# Nanobody replacements against a Bradyrhizobium transglycosylase-like protein

An arginine stood out at the site, offering the starting nanobody both its charged side chain and its backbone. It lay on a helix of the target, a Bradyrhizobium transglycosylase-like protein with an SLT domain.

Target sequence: MAGVDDIIARESAGDPNATNSRSSAGGLGQFIDSTWLDMLQRHRPDLLQGRSRADLLQLKFDPQLSKDMTAAYAADNNAVLSKAGIPITPGATYLAHFAGPQGAVNVMNADPATPVSAILDRSAITSNPFLRNMSAADLRAWADGKKSQKGTKPTQGPVPDTVPTPELGNIFAQLAPVSLPALTVPSAQPQLATPLVGSGPTFSYIPELLKRQKALS

Starting nanobody: DVQLVESGGGLVQAGGSLGLSCAASGTTLGRNTWGWYRQAPGKQREMVATSFGETYADYADSAKGRFTISRDNAKNTVYLQMNSLKPEDTAVYYCNYESSESRLSAPDYWGQGTQVTVSS

The predicted pose of the binder on its target:
């Protein structure tokens, strides 16, 4: 199984302030905003109380929380892989971190010659241009850490300046500016009513694991 | 393909109420991030309300206490209930959706917008 430290090294080179010019990916695990918020809801719902969305997003740069969420995400993803019949290997675990659990299942199940552009959505290719000419076999080998193309790490953006300007390709899609917007107000908010909750299985094994880790601090 | 269709806009007197709907197709509400934004003439688009997971909601200061975001998973629809409307709430209101299924990217989708006009 890929260790949390290996995932962090590949994603951010251990820089808790790492950002990405092509996406909202940030912090040690390089989570995009929507995945980060989903992970907090699943594993640290206590942190949602009294915090605005902008404050929650800033937490991705907390080194210990980001490390804890990377471990939780790996465990959640491994459960999805196992249910799909995919053997849990370090490469498969990293692929799920990189491409999401369903993306990893799709890549692992594809014919080896299938182009990655036929498996992952177009926005994934646009944000990660190195995928454009890969096959499923190439991506699996890359996730295993094999040097198919000089061992390039795709997640580190150049960050020579303090605050990156938004890329033109990002203006449509992202709430990704890392600034704390003035719109955020920590307060008790009305909760959504969900009339049909709990249809279909979800992965919920992590809350107990996080409780044990918290107790060890 | 994800499509978002807003409805429920219209003309309403100040102090009145209006309910907006955003019907989604090509996806399910699930744990994804949803939001309502608005754009008044000559102004930048601004967030009004956002929701993710099953229970979290956050609001702009201008909407807090008056607007409520909610969802109906069976109808695949997100709502914005707007009460105590003011003329400054006049704007085109947009529904927005972000996927949480991929770390690689979060493509977001926008509806075409629905006009809300609040008269004095």
């Amino acid at each position: 199984m890929a260790g949390v430290d290996d995932i962090i090294a590949r994603e951010s080179a251990g820089d808790p302030n790492a950002t990405n010019s092509r996406s909202s990916a940030g912090g040690l695990g390089q989570f995009i905003d929507s995945t980060w918020l989903d992970m907090l809801q699943r594993h640290r719902p206590d942190l949602l109380q009294g915090r605005s969305r902008a404050d929650l997003l800033q937490l991705k740069f907390d080194p210990q929380l980001s490390k804890d969420m990377t471990a939780a995400y790996a465990a959640d993803n491994n459960a999805v892989l196992s249910k799909a019949g995919i053997p849990i290997t370090p490469g498969a675990t990293y692929l799920a971190h990189f491409a999401g659990p369903q993306g990893a299942v799709n890549v692992m199940n594809a014919d080896p010659a299938t182009p990655v552009s036929a498996i992952l959505d177009r926005s994934a290719i646009t944000s990660n241009p190195f995928l454009r000419n890969m096959s499923a076999a190439d991506l699996r080998a890359w996730a295993d850490g094999k040097k198919s193309q000089k061992g390039t790490k795709p997640t580190q953006g150049p960050v020579p300046d303090t605050v990156p300007t938004p890329e033109l390709g990002n203006i449509f899609a992202q709430l990704a500016p890392v600034s704390l917007p003035a719109l955020t107000v920590p307060s008790a908010q009305p909760q959504l009513a969900t009339p049909l909750v709990g249809s279909g299985p979800t992965f919920s094994y992590i809350p107990e694991l996080l409780k044990r880790q918290k107790a060890l601090s | 393909d994800v499509q978002l269709v807003e409805s429920g806009g219209g003309l309403v007197q100040a102090g009145g109420s209006l309910g907006l709907s955003c019907a989604a197709s090509g996806t399910t509400l699930g744990r994804n991030t949803w939001g309502w934004y608005r754009q008044a003439p000559g102004k930048q688009r601004e967030m009004v309300a956002t929701s993710f997971g099953e229970t979290y909601a956050d609001y702009a200061d201008s909407a807090k206490g008056r607007f409520t975001i909610s969802r109906d998973n069976a109808k695949n629809t997100v709502y914005l209930q707007m009460n105590s409307l003011k003329p400054e709430d006049t704007a085109v209101y947009y529904c927005n959706y972000e996927s949480s299924e991929s770390r690689l990217s979060a493509p977001d989708y926008w509806g075409q917008g629905t006009q809300v006009t609040v008269s004095s």

All structures and outcomes were computed, and none was confirmed by experiment. Numbering ran sequentially along each chain, without an antibody scheme. Each trial made replacements in the parent, the best nanobody so far, and was compared with it.

Trial 1. Thr50→Leu changed a CDR2 residue that rested against target Arg53. With this replacement, predicted affinity fell steeply, and threonine was kept. The variant could not be placed reliably on the target, possibly because leucine was too bulky for the space beside the arginine.

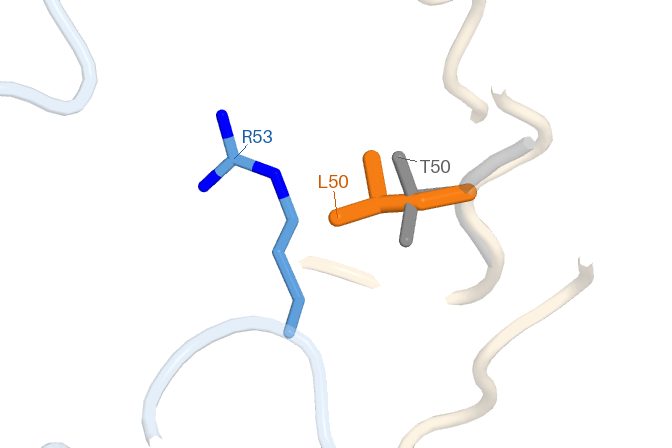
Thr50→Leu laid onto the parent's pose near target Arg53, with the old side chain gray, the new one orange and the target blue. In every panel, a dashed line is a polar contact in that particular model; only those that persist from model to model count as bonds in the text.

Trial 2. Thr55→Ser/Ser100→Asn paired a CDR2 position lacking stable contacts with a CDR3 serine that touched target Ser34 and Asp38 and hydrogen-bonded through its backbone to Thr35. The pair made little difference to predicted binding and was not kept. In a shifted pose, Ser55 stayed free, while Asn100 retained the packing but lost the hydrogen bond. A new contact between binder Trp110 and target Lys211 may have compensated.

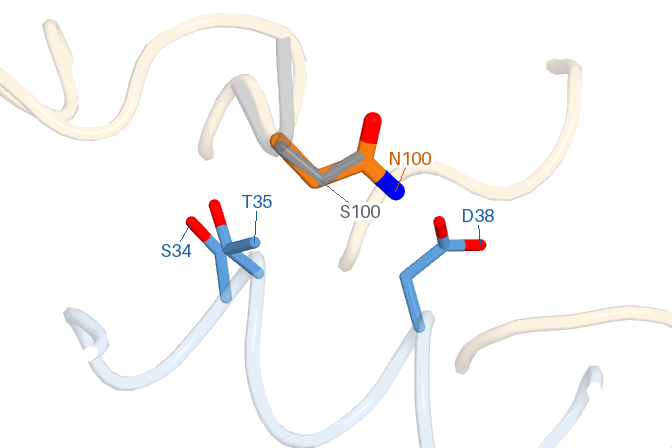
Ser100→Asn with target Ser34, Thr35 and Asp38.

Trial 3. Thr50→Glu put an acid in place of the threonine lying against target Arg53. The short version: far worse predicted binding, and no change of parent. No dependable pose emerged, despite the opposite charges. As leucine had also fared poorly, the position probably needed a short side chain.

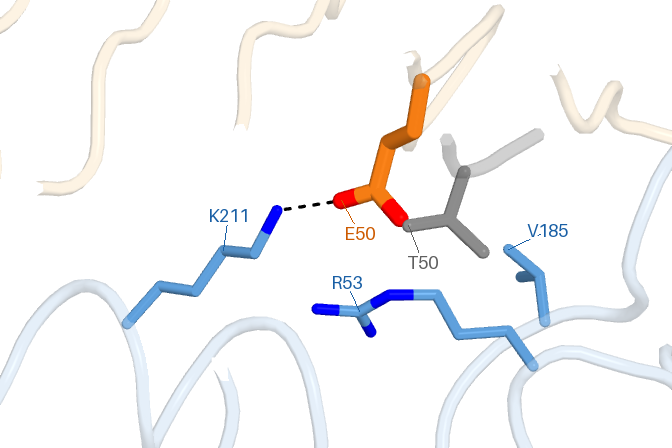
Thr50→Glu with target Arg53, Val185 and Lys211.

Trial 4. Ala106→Val enlarged a CDR3 residue that grazed target Ile32 and Ser34. Predicted affinity was neither gained nor lost, and the parent stayed. Valine met target Ala124 in a different pose, apparently an even trade.

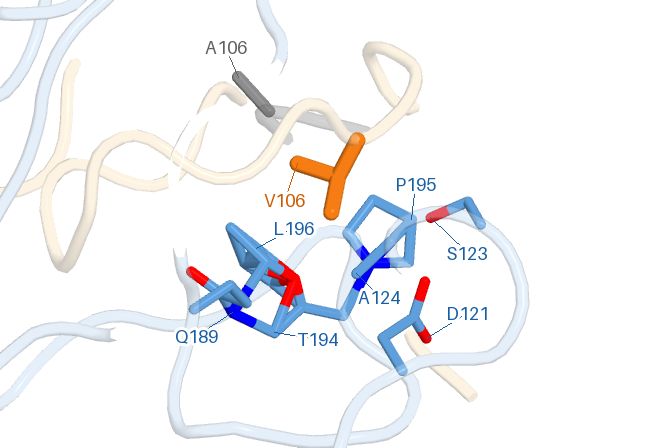
Ala106→Val with target Asp121, Ser123 and Ala124.

Trial 5. Arg103→Asn replaced a CDR3 arginine that formed a salt bridge with target Glu11, hydrogen-bonded to the Gln30 and His97 backbones, and lay against Gln30, His97 and Phe98. Predicted affinity rose sharply, and the variant became the parent. Asn103 touched target Phe31, hydrogen-bonded to His97 and the backbones of Ile32 and His97, and paired backbone to backbone with Phe98. As the pose shifted, binder Ser102 reached target Ala99 and binder Ser105 lost its packing against target Ser123. The short amide, both a hydrogen-bond donor and acceptor, probably seated the loop better against the target's main chain.

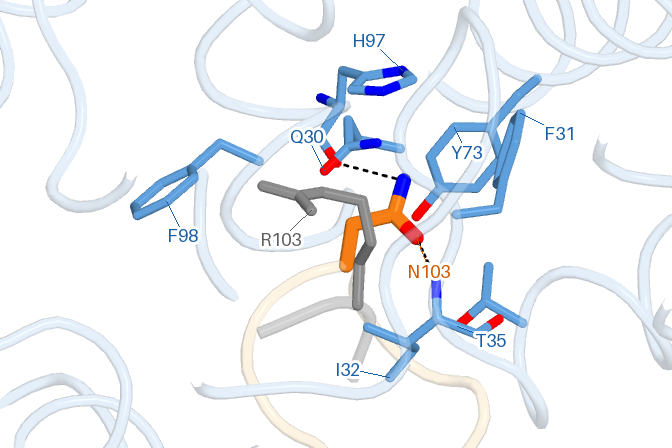
Arg103→Asn with target Phe31, Ile32, His97 and Phe98.

Trial 6. Ser102→Lys lengthened a CDR3 residue that touched target Ala99 and bonded through its backbone to Thr35. It was predicted to impair binding and was dropped. Lysine kept that bond and gained a salt bridge with target Asp121, but left Ala99. Binder Asn103 picked up target Gln30 and Tyr73 while losing its backbone bond with Phe98. The new charge pair seemingly did not repay the disturbance to the loop.

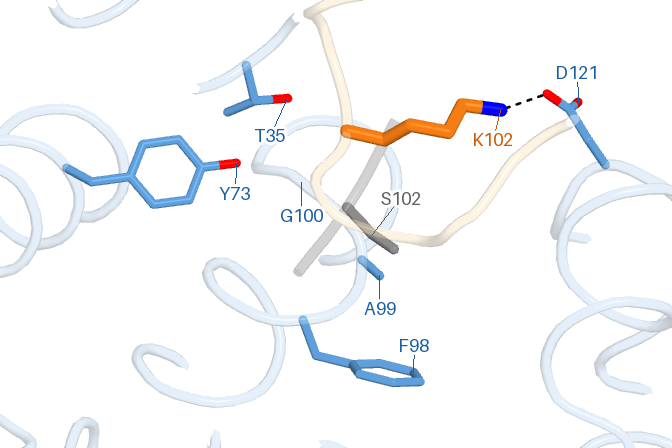
Ser102→Lys with target Thr35, Phe98, Ala99 and Asp121.

Trial 7. Thr33→Val/Pro107→Gly altered a CDR1 threonine that brushed target Ser34 and Leu37 and a CDR3 proline that skimmed target Ser123. In short, modelled binding was better, and both were carried forward. Val33 settled against Ser34 and Leu37, Gly107 stayed marginal, and binder Ser105 regained target Ser123. Swapping a hydroxyl for a methyl may have suited the leucine, or glycine may have relaxed the loop; neither replacement was tested alone.

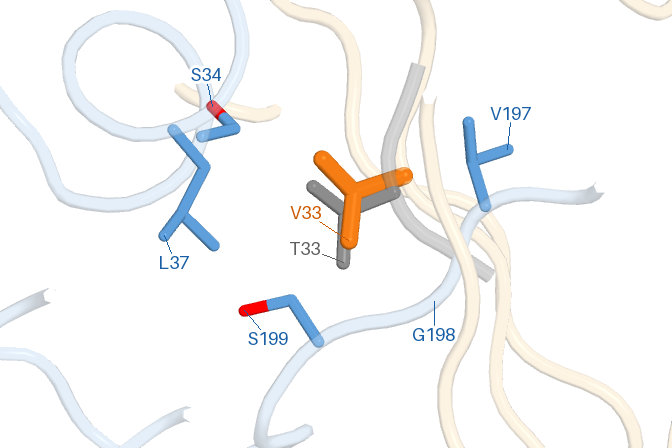
Thr33→Val with target Ser34 and Leu37.

Trial 8. Ala57→Thr changed a CDR2 residue with no lasting hold on the target. It brought neither gain nor loss in computed affinity and was not retained. The pose moved, but threonine also found no partner, which probably explained the tolerance.

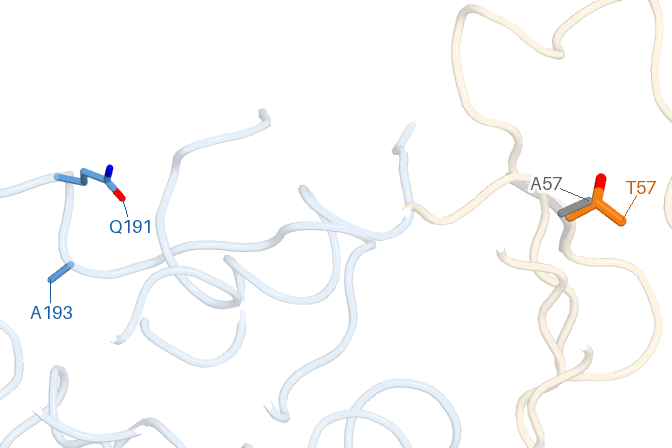
Ala57→Thr with target Gln191 and Ala193.

Trial 9. Glu98→Gln neutralized a CDR3 residue that had initially formed a salt bridge with target Arg53, but in this parent only grazed Ser34. Predicted affinity stayed put, as did the parent. Glutamine lightly touched both target residues, suggesting that the charge was by then dispensable.

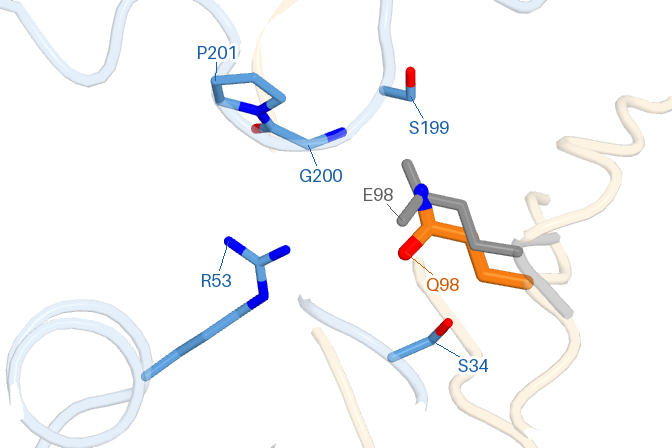
Glu98→Gln with target Ser34 and Arg53.

Trial 10. Asn32→Gln/Glu101→Gly combined a CDR1 position without stable contacts and a CDR3 glutamate at the fringe of target Thr35, Tyr73, Ala99, Gly100 and Pro101. The pair was predicted to weaken binding and was set aside. In a different pose, Gln32 remained unengaged and the Gly101 backbone hydrogen-bonded to target Thr35 and Tyr73. These contacts did not explain the loss, and neither replacement could be singled out.

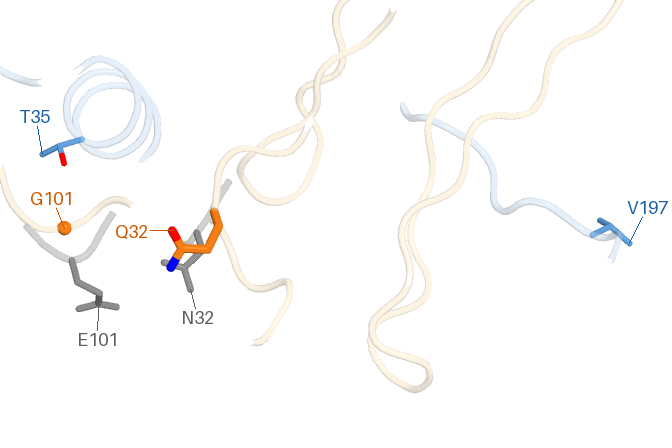
Asn32→Gln/Glu101→Gly with target Thr35 and Val197.

Trial 11. Trp34→Met/Phe52→Lys replaced a CDR1 tryptophan with no consistent target contact and a CDR2 ring nestled among target Leu37, Gln41, Leu48 and Leu56. The short version: binding was predicted to be much weaker, so the parent stood. No reliable pose was found. Lysine may have been ill suited to the leucine patch, or losing tryptophan may have unsettled the nanobody's core; the trial could not separate these.

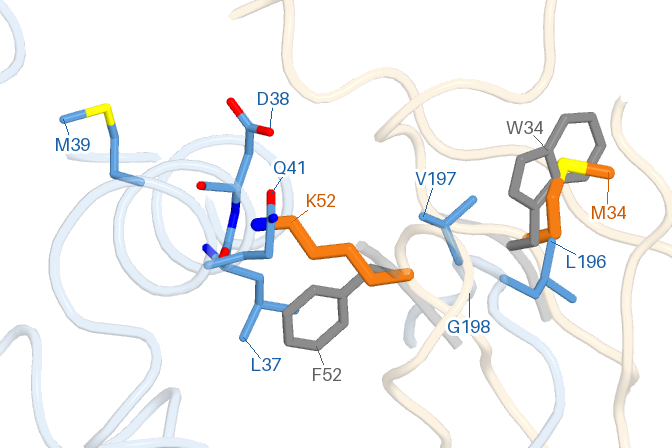
Trp34→Met/Phe52→Lys laid onto the parent's pose, with target Leu37, Asp38 and Gln41.

Trial 12. Arg31→Lys changed a CDR1 residue that lay against target Asp38, forming a salt bridge, and against the like-charged Arg42. Modelled affinity was neither gained nor lost, and arginine was retained. Lysine gave up the packing and the bridge while staying near Arg42, so those contacts probably contributed little overall.

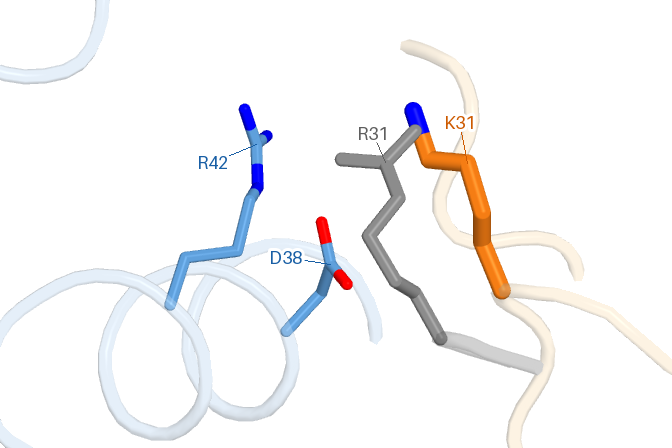
Arg31→Lys with target Asp38 and Arg42.

Trial 13. Ser51→Met enlarged a CDR2 residue that had no regular partner on the target. Expected affinity held level, leaving the parent unchanged. Methionine made no stable contact in the shifted pose either, and perhaps pointed away from the interface.

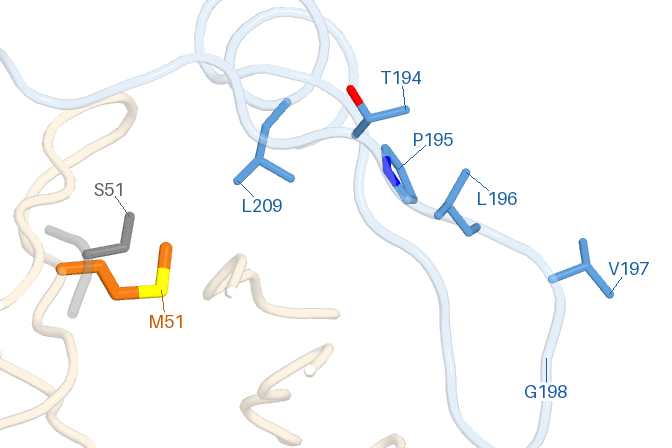
Ser51→Met with target Thr194 through Gly198 and Leu209.

Trial 14. Ser100→Ala removed the hydroxyl from a CDR3 residue lying against target Ser34 and Asp38. It was predicted to improve binding, and the variant became the parent. The pose shifted but alanine kept the same neighbours, so contacts alone did not explain the gain. Since asparagine had brought no benefit in trial 2, albeit alongside another replacement, a small nonpolar group may have fitted this helix face best.

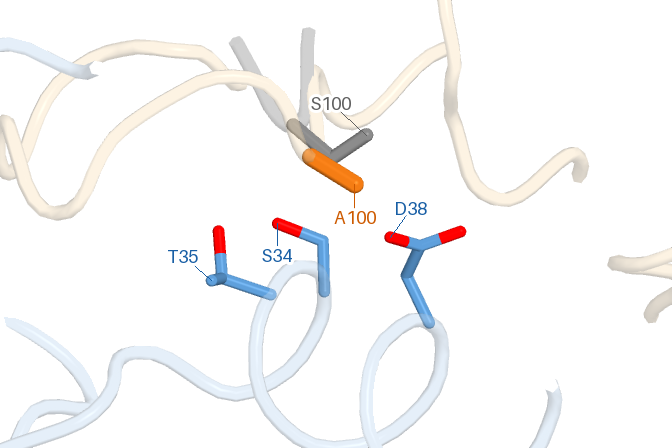
Ser100→Ala with target Ser34, Thr35 and Asp38.

Trial 15. Asn103→Arg/Ser105→Tyr changed two CDR3 residues. The asparagine touched target Phe31 and bonded to the Ile32, His97 and Phe98 backbones, while the serine only brushed target Ile32 and Ser127. In brief, computed binding was worse, and the pair was dropped. Arg103 regained target Glu11 and lay against Gln30, His97 and Phe98 without those backbone bonds. Tyr105 touched target Ser123 and Ser127, bonding to Ser123 through its own backbone. Trial 5 pointed to arginine as the probable cost, though tyrosine's own effect remained unknown.

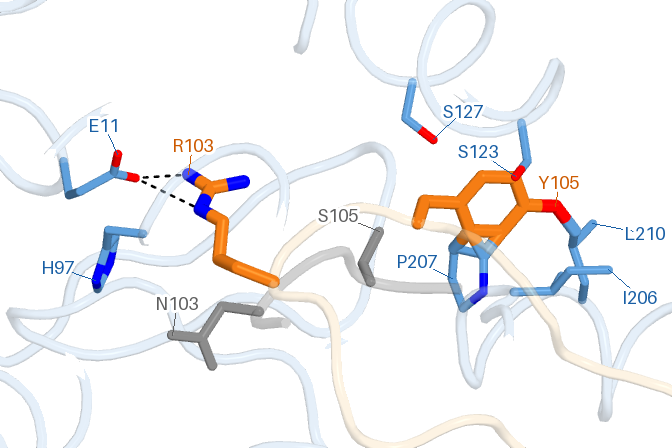
Asn103→Arg/Ser105→Tyr with target Glu11, His97, Ser123 and Ser127.

The best design carried Thr33→Val/Ser100→Ala/Arg103→Asn/Pro107→Gly. Its interface was modelled with confidence, and it was predicted to bind far better than the starting nanobody.

Final nanobody: DVQLVESGGGLVQAGGSLGLSCAASGTTLGRNVWGWYRQAPGKQREMVATSFGETYADYADSAKGRFTISRDNAKNTVYLQMNSLKPEDTAVYYCNYESAESNLSAGDYWGQGTQVTVSS

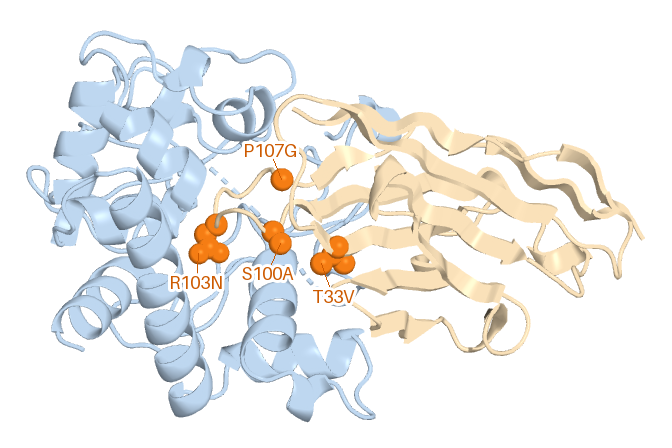
The final complex, with the target pale blue, the binder pale orange and the replaced side chains as orange spheres.

In CDR3, the predictions favored hydrogen bonds to the target's main chain. The clearest preference was for a short amide at binder position 103, reaching the Ile32 and His97 backbones of the target. Beside it, hydrophobic Leu104 covered target Phe98, Ala99 and Ala124. Small side chains were favored at binder positions 100 and 102, where alanine faced target Ser34 and Asp38 and serine met Thr35 and Ala99.

Elsewhere, the favored design set binder Val33, Phe52 and Tyr56 against the patch formed by target Leu37, Leu48 and Leu56, although their separate contributions were not isolated. Compact binder Thr50 lay against target Arg53, whose backbone bonded to binder Tyr56 and Asp58. The predictions argued against longer side chains at binder position 50, against long basic residues at 102 or 103 even when they made salt bridges, and against exchanging the binder's Trp34 and Phe52 together for methionine and lysine.